The target is a bacterial gamma-glutamylcyclotransferase.

Target sequence: MKHPKVWTFFYGSYINLNVLHQVDLVPEHYEVARLNGFDIQIRPLANLVRSDQHCVYGIVATATHDELKRLYAHAEHVLGGVYLPEAVLTVTPDRAIRPALCYISPSMNTKPAANDYIDRIVGPARKFGFPTWYIDRLERFRP

Starting antibody Fv, with heavy chain (HC) and light chain (LC) each numbered sequentially: VH: EVQLVQSGPELKKPGASVKVSCKASGYTFTDYTMNWVRQAPGQGLEWMGWIDADTGEPTYADDFKGRFVFSLDTSVSTAYLQISSLKAEDTAVYYCERLGHSSNWGQGTLVTVSS VL: DIQVTQSPSSLSASVGDRVTITCITSTDIGRSLNWYQQKPGKVPKLLISGGNKLQPGVPSRFSGSGSGTDFTLTISSLQPEDVATYYCLQLGLEGSTFGQGTKVEIK

The two are predicted to dock like this:
Amino acid sequence: MKHPKVWTFFYGSYINLNVLHQVDLVPEHYEVARLNGFDIQIRPLANLVRSDQHCVYGIVATATHDELKRLYAHAEHVLGGVYLPEAVLTVTPDRAIRPALCYISPSMNTKPAANDYIDRIVGPARKFGFPTWYIDRLERFRP
Amino acid sequence: EVQLVQSGPELKKPGASVKVSCKASGYTFTDYTMNWVRQAPGQGLEWMGWIDADTGEPTYADDFKGRFVFSLDTSVSTAYLQISSLKAEDTAVYYCERLGHSSNWGQGTLVTVSS
Amino acid sequence: DIQVTQSPSSLSASVGDRVTITCITSTDIGRSLNWYQQKPGKVPKLLISGGNKLQPGVPSRFSGSGSGTDFTLTISSLQPEDVATYYCLQLGLEGSTFGQGTKVEIK
């Protein structure tokens, strides 16, 4: 029996579909998306803060609650980041609003990101055709 | 029933301006983006850009930055395309399209630019 | 701007033939691609949204497939009323791009 799937907005290293496949998360559907009213921070891991003046690019993909639980438990134990789901409204290429879960860390000790971690975000961002100005913003988080 | 009704054909001289209207009905106007599409005689479809009906923010394709201006009057659920400094190569049919889960097109407005 | 390459530019086929039209995009767009039909003298009509979602009232002989960068429109058995020009439209967050079009004729 299939478990229910939800739309989830990924904005960090999980925008890489190959990384999702490695944890046995194979989205039935995915597309690029933009999240307005948030700004990306990568210190040391990708996270979001509310900001009326910014937006975040990522992908929305379908996942079961079990898949998401595994993915973010791994982030907690291996990367040291605690991420909790919030409901957000994303904009999809057909200009529709797509409600999604978005995992955001309520607190994170600020320190520089690793260069290879930034590479793991920038590479897929280029593959998905995110705007050059946004990729330049991601690059500014390099130590 | 969604309808997009465009203004009638225009015959203009080079250097003049034209304003094409697209009146929407049958849906909540501010919930959707309005697209503008050009088709020169015998040619394919060209996406010109869109305007966000909620915010009034336009986005233009590279080839349409400059003389082409999108605008709205939300009080009458109408989108406008204005073309200034008309050139002969602006001769085309101009369509408005509301795109979402479905697609609705205006009937097209022929603009002819001829000396 | 995202580039879209549509092929062929034209084709001629017999009634009953299987027809395929291809669009290739420069970036991975998931399934954010629409297919339109424009019959001579008419306004365009959406056939397929989201890569493979057949619009209401469109005959089941039309289908769309593909995701990522490679997309195909298939007409399983060409009919006389399918004489038209077909366009793909790549949907993007910062704008959209039509393919060049494919004119389909009956032999």
């Amino acid at each position: 029996m299939k478990h229910p799937k939800v739309w989830t907005f990924f904005y960090g290293s999980y925008i890489n579909l190959n990384v999702l496949h490695q944890v046995d998360l194979v989205p039935e559907h995915y597309e690029v998306a933009r999240l307005n009213g948030f700004d990306i921070q990568i210190r040391p891991l990708a996270n979001l803060v509310r900001s009326d003046q910014h937006c975040v690019y990522g992908i929305v993909a379908t996942a079961t609650h079990d898949e998401l639980k595994r993915l973010y438990a791994h982030a907690e134990h291996v990367l040291g980041g605690v991420y909790l789901p919030e409901a957000v409204l994303t904009v999809t290429p057909d200009r529709a609003i797509r409600p999604a879960l978005c995992y955001i860390s309520p607190s994170m000790n600020t320190k520089p990101a690793a260069n290879d971690y930034i590479d793991r975000i920038v590479g897929p961002a280029r593959k998905f055709g995110f705007p050059t100005w946004y990729i330049d913003r991601l690059e500014r988080f390099r130590p | 029933e969604v309808q997009l009704v465009q203004s009638g054909p225009e015959l203009k001289k080079p250097g003049a301006s034209v304003k094409v209207s697209c009146k929407a009905s049958g849906y909540t106007f501010t919930d959707y983006t309005m697209n503008w599409v050009r088709q020169a005689p015998g040619q394919g479809l060209e996406w010109m850009g869109w305007i966000d009906a909620d915010t009034g923010e336009p986005t233009y394709a590279d080839d349409f930055k400059g003389r082409f201006v999108f605008s709205l009057d939300t009080s009458v659920s109408t989108a406008y395309l204005q073309i200034s400094s008309l050139k002969a190569e602006d001769t085309a049919v101009y369509y408005c399209e509301r795109l979402g889960h479905s697609s609705n097109w205006g009937q097209g407005t022929l603009v002819t630019v001829s000396s | 701007d995202i580039q879209v390459t549509q092929s062929p530019s034209s084709l001629s086929a017999s009634v009953g033939d299987r027809v395929t039209i291809t669009c290739i995009t420069s970036t991975d767009i998931g399934r954010s691609l629409n297919w339109y039909q424009q019959k001579p003298g008419k306004v365009p009509k959406l056939l397929i949204s989201g890569g493979n979602k057949l619009q209401p009232g469109v005959p089941s002989r039309f289908s769309g497939s593909g995701s990522g960068t490679d997309f195909t429109l298939t007409i399983s058995s060409l009919q006389p009323e399918d004489v038209a020009t077909y366009y793909c439209l790549q949907l993007g967050l910062e704008g959209s791009t039509f393919g060049q079009g494919t004119k389909v004729e009956i032999k």

All structures and binding changes below are computed predictions, not measurements.

## Round 1

Together, LC Asp28His, Arg31Gln and Leu93Ile reduce predicted target engagement relative to the reference, initially the starting design. In CDR-L1 of the reference, LC Asp28 hydrogen-bonds to target Tyr30 and LC Arg31 to target His29. In CDR-L3, LC Leu93 lies against target Val32, Ala33, Arg34, Tyr57, Thr92 and Pro93, with a backbone hydrogen bond to Arg95. The variant cannot be placed reliably, and no single substitution can be blamed.

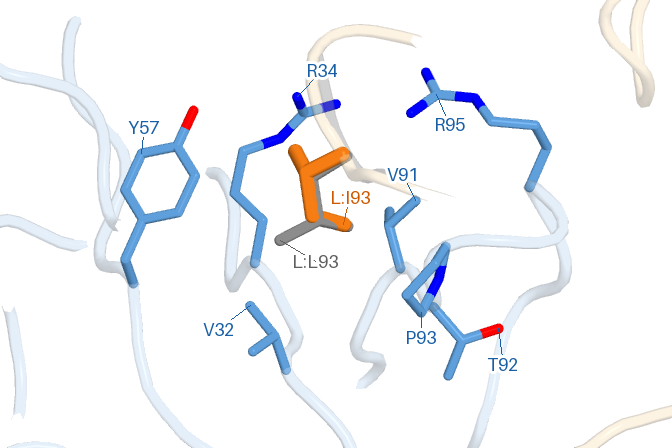
LC Leu93Ile near target Val32, Arg34, Tyr57 and Pro93, with the old side chain in gray, the new one in orange and target residues in blue. In every panel, a dashed line is a polar contact in that particular model; some don't hold up in repeat predictions, and the text doesn't count them.

## Round 2

With LC Thr27Phe, Ser32Gly and Leu93Tyr, predicted affinity is lower than that of the reference. Aromatic rings replace LC Thr27, which rests on target Gly129, and LC Leu93. Glycine removes the LC Ser32 side chain, which hydrogen-bonds to target Glu31 and touches Pro93. Crowding or the missing hydroxyl could each contribute, but the binding mode is too uncertain to tell.

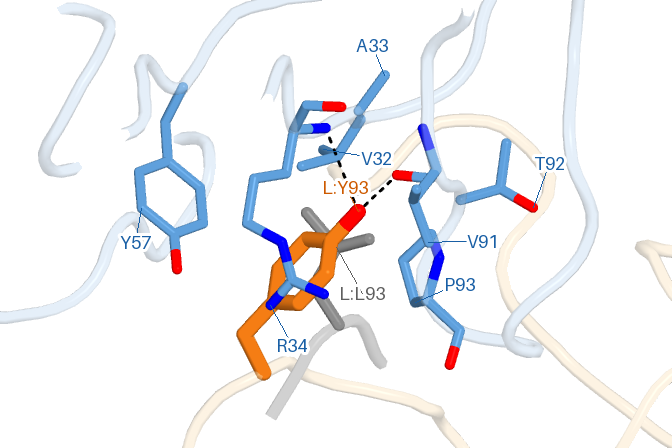
LC Leu93Tyr with target Val32, Ala33, Arg34, Tyr57 and Pro93.

## Round 3

The combination of HC Gly100Ser, LC Ser32Thr and LC Leu93His is predicted to bind worse than the reference. HC Gly100, in CDR-H3, only grazes target Asp94. Threonine adds a methyl group beside target Glu31, and histidine brings a polar ring to the surface that leucine covers. No dependable pose emerges, and the effects cannot be separated.

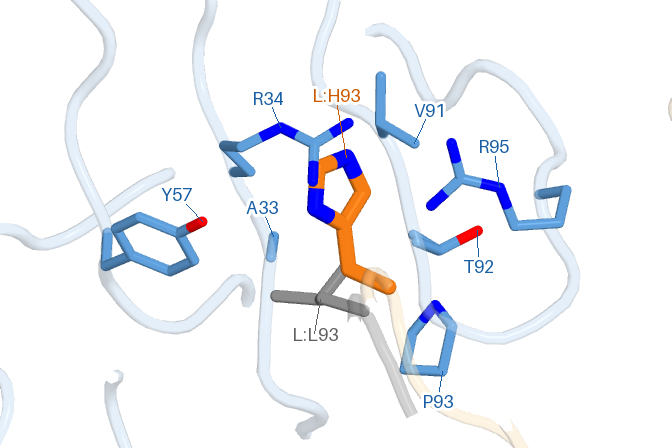
LC Leu93His laid onto the reference pose, near target Arg34, Tyr57, Thr92 and Pro93.

## Round 4

Predicted binding by the single LC Leu93Ile variant trails that of the reference, and its placement is again uncertain. Isoleucine matches leucine in size and hydrophobicity but branches closer to the backbone. The patch around target Val32, Tyr57 and Pro93 therefore appears to select for shape.

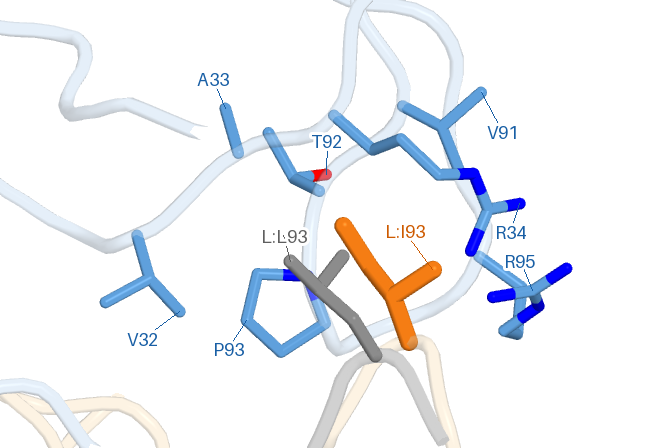
LC Leu93Ile laid onto the reference pose, near target Val32, Ala33, Arg34 and Pro93.

## Round 5

LC Ser32Glu reduces predicted engagement relative to the reference. A small hydrogen-bond donor to target Glu31 becomes a longer, acidic side chain. Both bulk and charge repulsion are plausible causes, although no well-defined complex is available to check them. The starting design remains the reference.

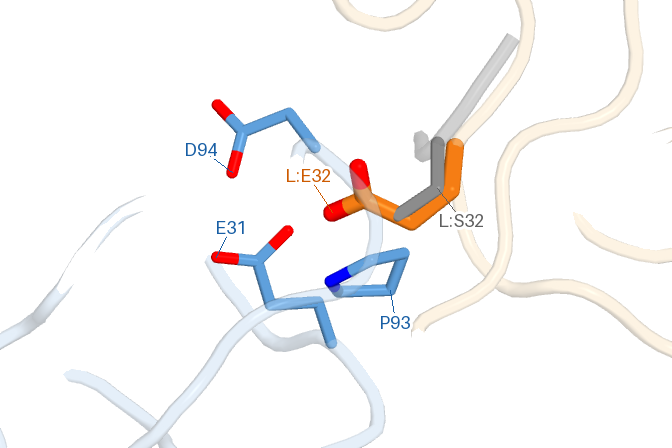
LC Ser32Glu laid onto the reference pose, beside target Glu31, Pro93 and Asp94.

## Round 6

The predicted affinity of the HC Asp52Glu variant is far higher than that of the reference. In CDR-H2, aspartate makes no consistent contact, whereas glutamate forms a salt bridge with target Arg95, a residue that HC Trp50 also lies against. The charge is unchanged, so the gain probably comes from the reach of the extra methylene group. This variant becomes the reference.

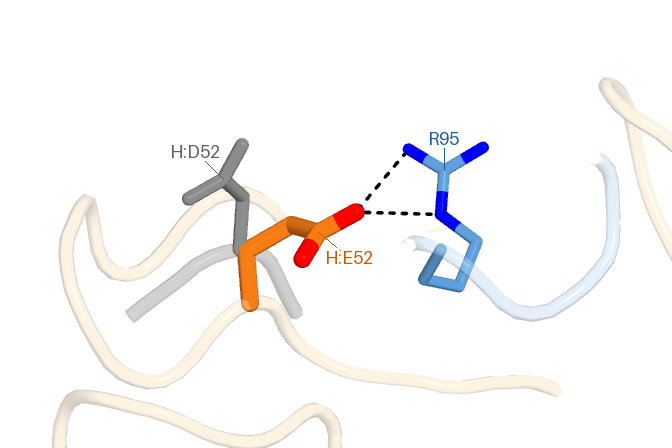
HC Asp52Glu with target Arg95.

## Round 7

HC Gly100Leu is predicted to be roughly equivalent to the reference. Neither residue keeps a stable contact with the target, so the added hydrophobic bulk apparently has nothing to bury against. Glycine is retained.

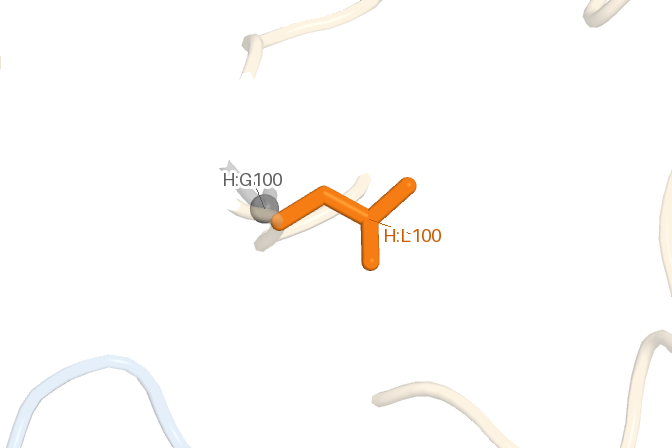
HC Gly100Leu, with no target residue close enough to be drawn.

## Round 8

Modelled binding by the LC Thr27Asn variant surpasses that of the reference. Asparagine keeps threonine's packing against target Phe128 and Gly129 and adds hydrogen bonds to the backbone of Arg126 and Lys127. A target helix ends here, and an amide donor likely suits the carbonyl oxygens exposed at such an end. Although LC Leu91 loses contact with target Asp94, the substitution is carried forward.

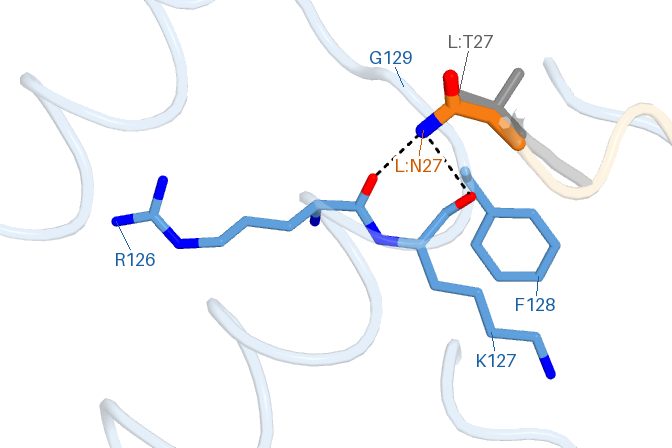
LC Thr27Asn beside target Arg126, Lys127, Phe128 and Gly129.

## Round 9

LC Leu93Val greatly reduces predicted engagement relative to the reference. Valine keeps most of leucine's partners and the backbone hydrogen bond to target Arg95, but trades packing against Arg34 for a backbone hydrogen bond to it. That modest change hardly explains so large a loss. The shorter side chain, branched near the backbone like isoleucine, probably fills the site less well.

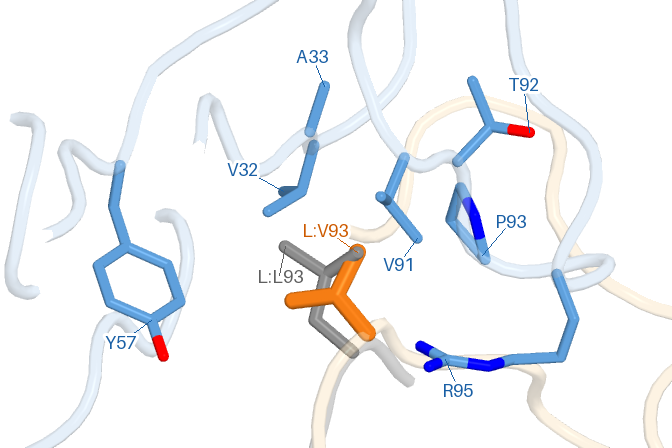
LC Leu93Val among target Val32, Ala33, Tyr57, Pro93 and Arg95.

## Round 10

When HC Gly100Leu is introduced alongside LC Asn27, predicted affinity is about the same as that of the reference. Leucine now touches target Ala96, while glycine has no lasting partner. The contact seems too peripheral to matter, and the substitution is not kept.

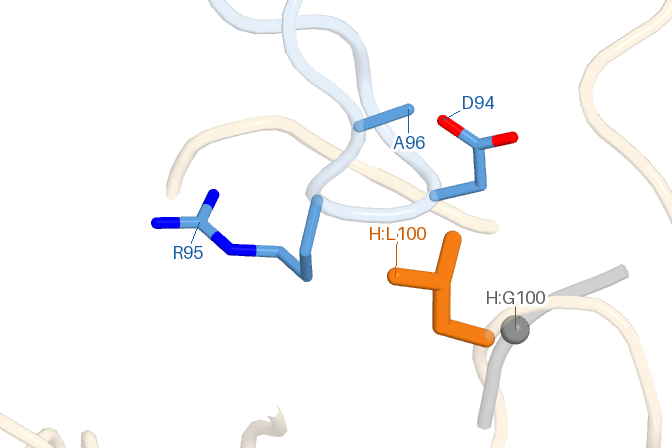
HC Gly100Leu near target Asp94, Arg95 and Ala96.

## Round 11

LC Asp28Asn is predicted to bind far worse than the reference. Asparagine preserves the hydrogen bond to target Tyr30, packing against Tyr30 and Phe128, and the main-chain hydrogen bond with Lys127. It no longer packs against Lys127, while LC Leu91 regains target Asp94. Losing both charge attraction and packing at the lysine may contribute, but the contacts do not fully account for the size of the drop.

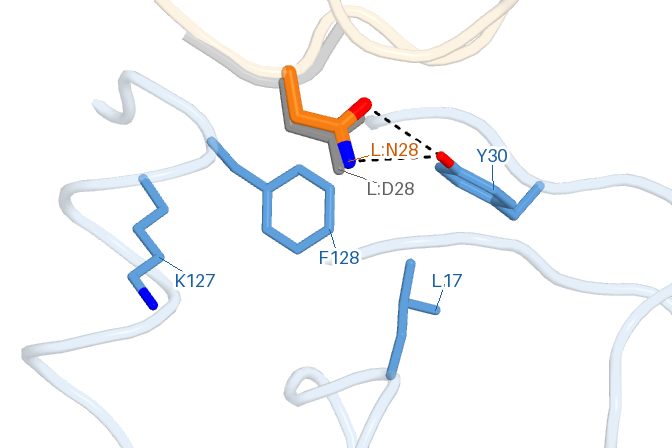
LC Asp28Asn with target Leu17, Tyr30, Lys127 and Phe128.

## Round 12

Predicted binding by the LC Ser32His variant falls behind that of the reference. In this reference, serine only packs against target Pro93; histidine keeps that contact and hydrogen-bonds to Glu31. However, LC Asn27 loses its bond to the target Lys127 backbone, and LC Asp28 loses its hold on target Tyr30. The larger ring seems to shift CDR-L1, costing more than it adds.

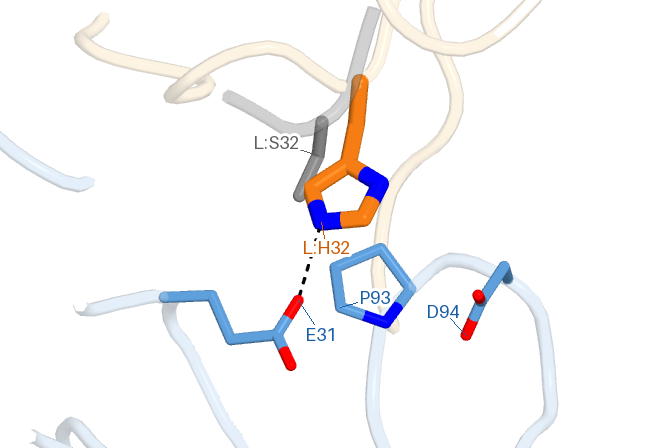
LC Ser32His beside target Glu31, Pro93 and Asp94.

## Round 13

HC Glu52Arg leaves predicted engagement comparable to that of the reference. The salt bridge with target Arg95 disappears, and the new positive charge sits near target Arg34. LC Leu93 also loses its packing against Arg34 and its backbone bond to Arg95. These changes would suggest a penalty and do not explain the result. Side-chain length may matter more here than charge, so the salt bridge cannot be considered essential. Glutamate stays.

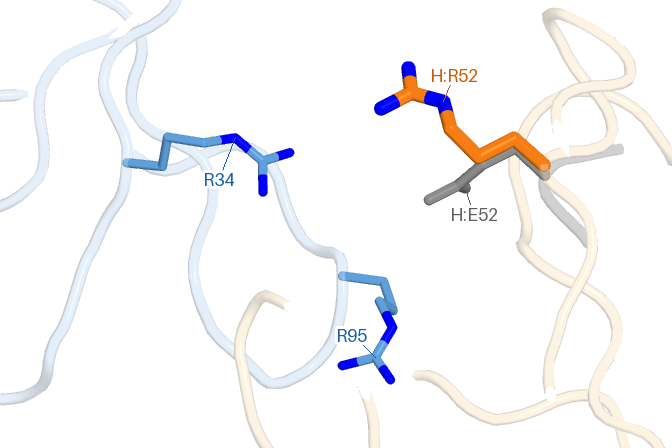
HC Glu52Arg near target Arg34 and Arg95.

## Round 14

The LC Asn27Asp variant has far lower predicted affinity than the reference. Packing against target Phe128 and Gly129 persists, but the hydrogen bonds to the Arg126 and Lys127 backbone vanish. A carboxylate cannot donate to carbonyl oxygens and is probably repelled by the helix end, which supports the proposed role of the amide.

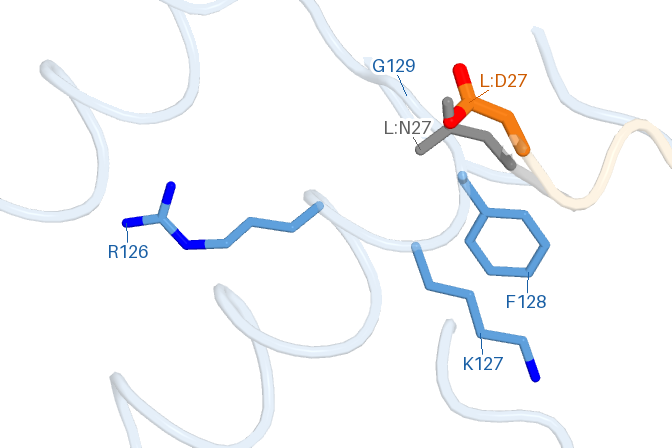
LC Asn27Asp beside target Arg126, Lys127, Phe128 and Gly129.

## Round 15

LC Leu91Ile, in CDR-L3, is predicted to be worse than the reference and is not adopted. Both residues lie against target Pro93, so the contacts offer no explanation. Branching near the backbone may alter the fit or the loop's conformation.

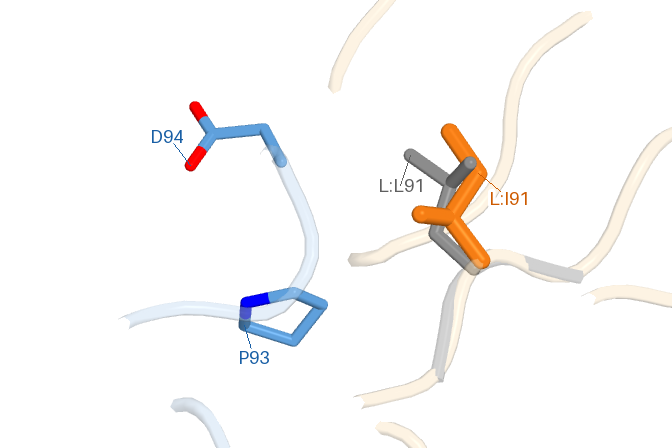
LC Leu91Ile near target Pro93 and Asp94.

## Round 16

Modelled binding by the variant carrying LC Asp28Leu, Gly30Ser and Gly51Ala surpasses that of the reference. LC Leu28 gives up target Tyr30 but keeps the main-chain bond with Lys127 and packs against Lys127 and Phe128, showing that a negative charge is not required in this setting. Where glycine only brushed target Tyr30, LC Ser30 hydrogen-bonds to its backbone and lies against Tyr30 and Glu31. Position 51, in CDR-L2, has no persistent contact before or after.

LC Asn27 moves its hydrogen bonding from the target Arg126 and Lys127 backbone to that of Phe128, and LC Glu94 loses contact with target Pro131. Serine may take over the anchoring of Tyr30 while leucine covers nonpolar surface, but no substitution can be credited individually. All three are kept.

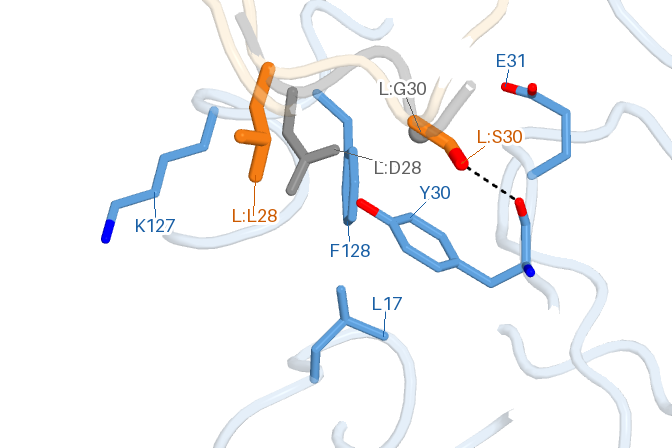
LC Asp28Leu and Gly30Ser with target Tyr30, Glu31, Lys127 and Phe128.

## Final design and target preferences

The best design carries HC Asp52Glu and LC Thr27Asn, Asp28Leu, Gly30Ser and Gly51Ala. Its interface is modelled with confidence, and it is predicted to bind far better than the starting design.

Final sequence: VH: EVQLVQSGPELKKPGASVKVSCKASGYTFTDYTMNWVRQAPGQGLEWMGWIEADTGEPTYADDFKGRFVFSLDTSVSTAYLQISSLKAEDTAVYYCERLGHSSNWGQGTLVTVSS VL: DIQVTQSPSSLSASVGDRVTITCITSNLISRSLNWYQQKPGKVPKLLISGANKLQPGVPSRFSGSGSGTDFTLTISSLQPEDVATYYCLQLGLEGSTFGQGTKVEIK

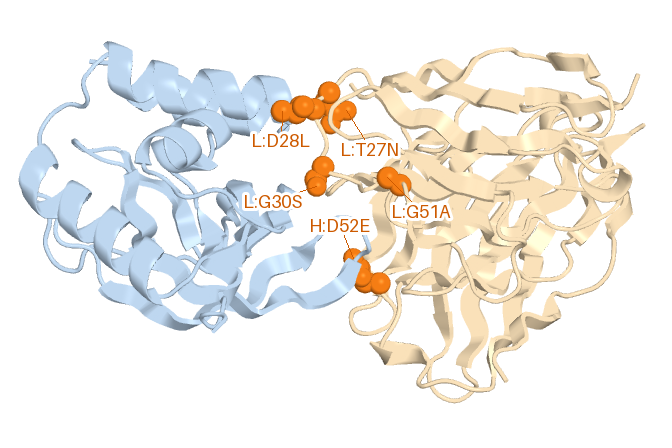
The whole final complex, with the target in pale blue, the binder in pale orange and side chains that differ from the start as orange spheres.

The predictions favor an interface carried mainly by the light chain. In CDR-L3, they favor leucine at LC 93, against target Val32 to Arg34, Tyr57, Thr92 and Pro93, and at LC 91, against target Pro93. LC Glu94, never varied, adds a salt bridge to target Arg34 and a hydrogen bond to Tyr57.

In CDR-L1, they favor an amide donor at LC 27 for the target helix end and a small serine at LC 32 beside target Glu31. LC Leu28 against target Lys127 and Phe128 and LC Ser30 against target Tyr30 are supported only as a set with LC Ala51. On the heavy chain, a long side chain at HC 52 is preferred, with glutamate reaching target Arg95 alongside HC Trp50; leucine at HC 100 adds little.

The predictions disfavor isoleucine or valine at LC 93, isoleucine at LC 91, aspartate at LC 27, asparagine at LC 28, and glutamate or histidine at LC 32.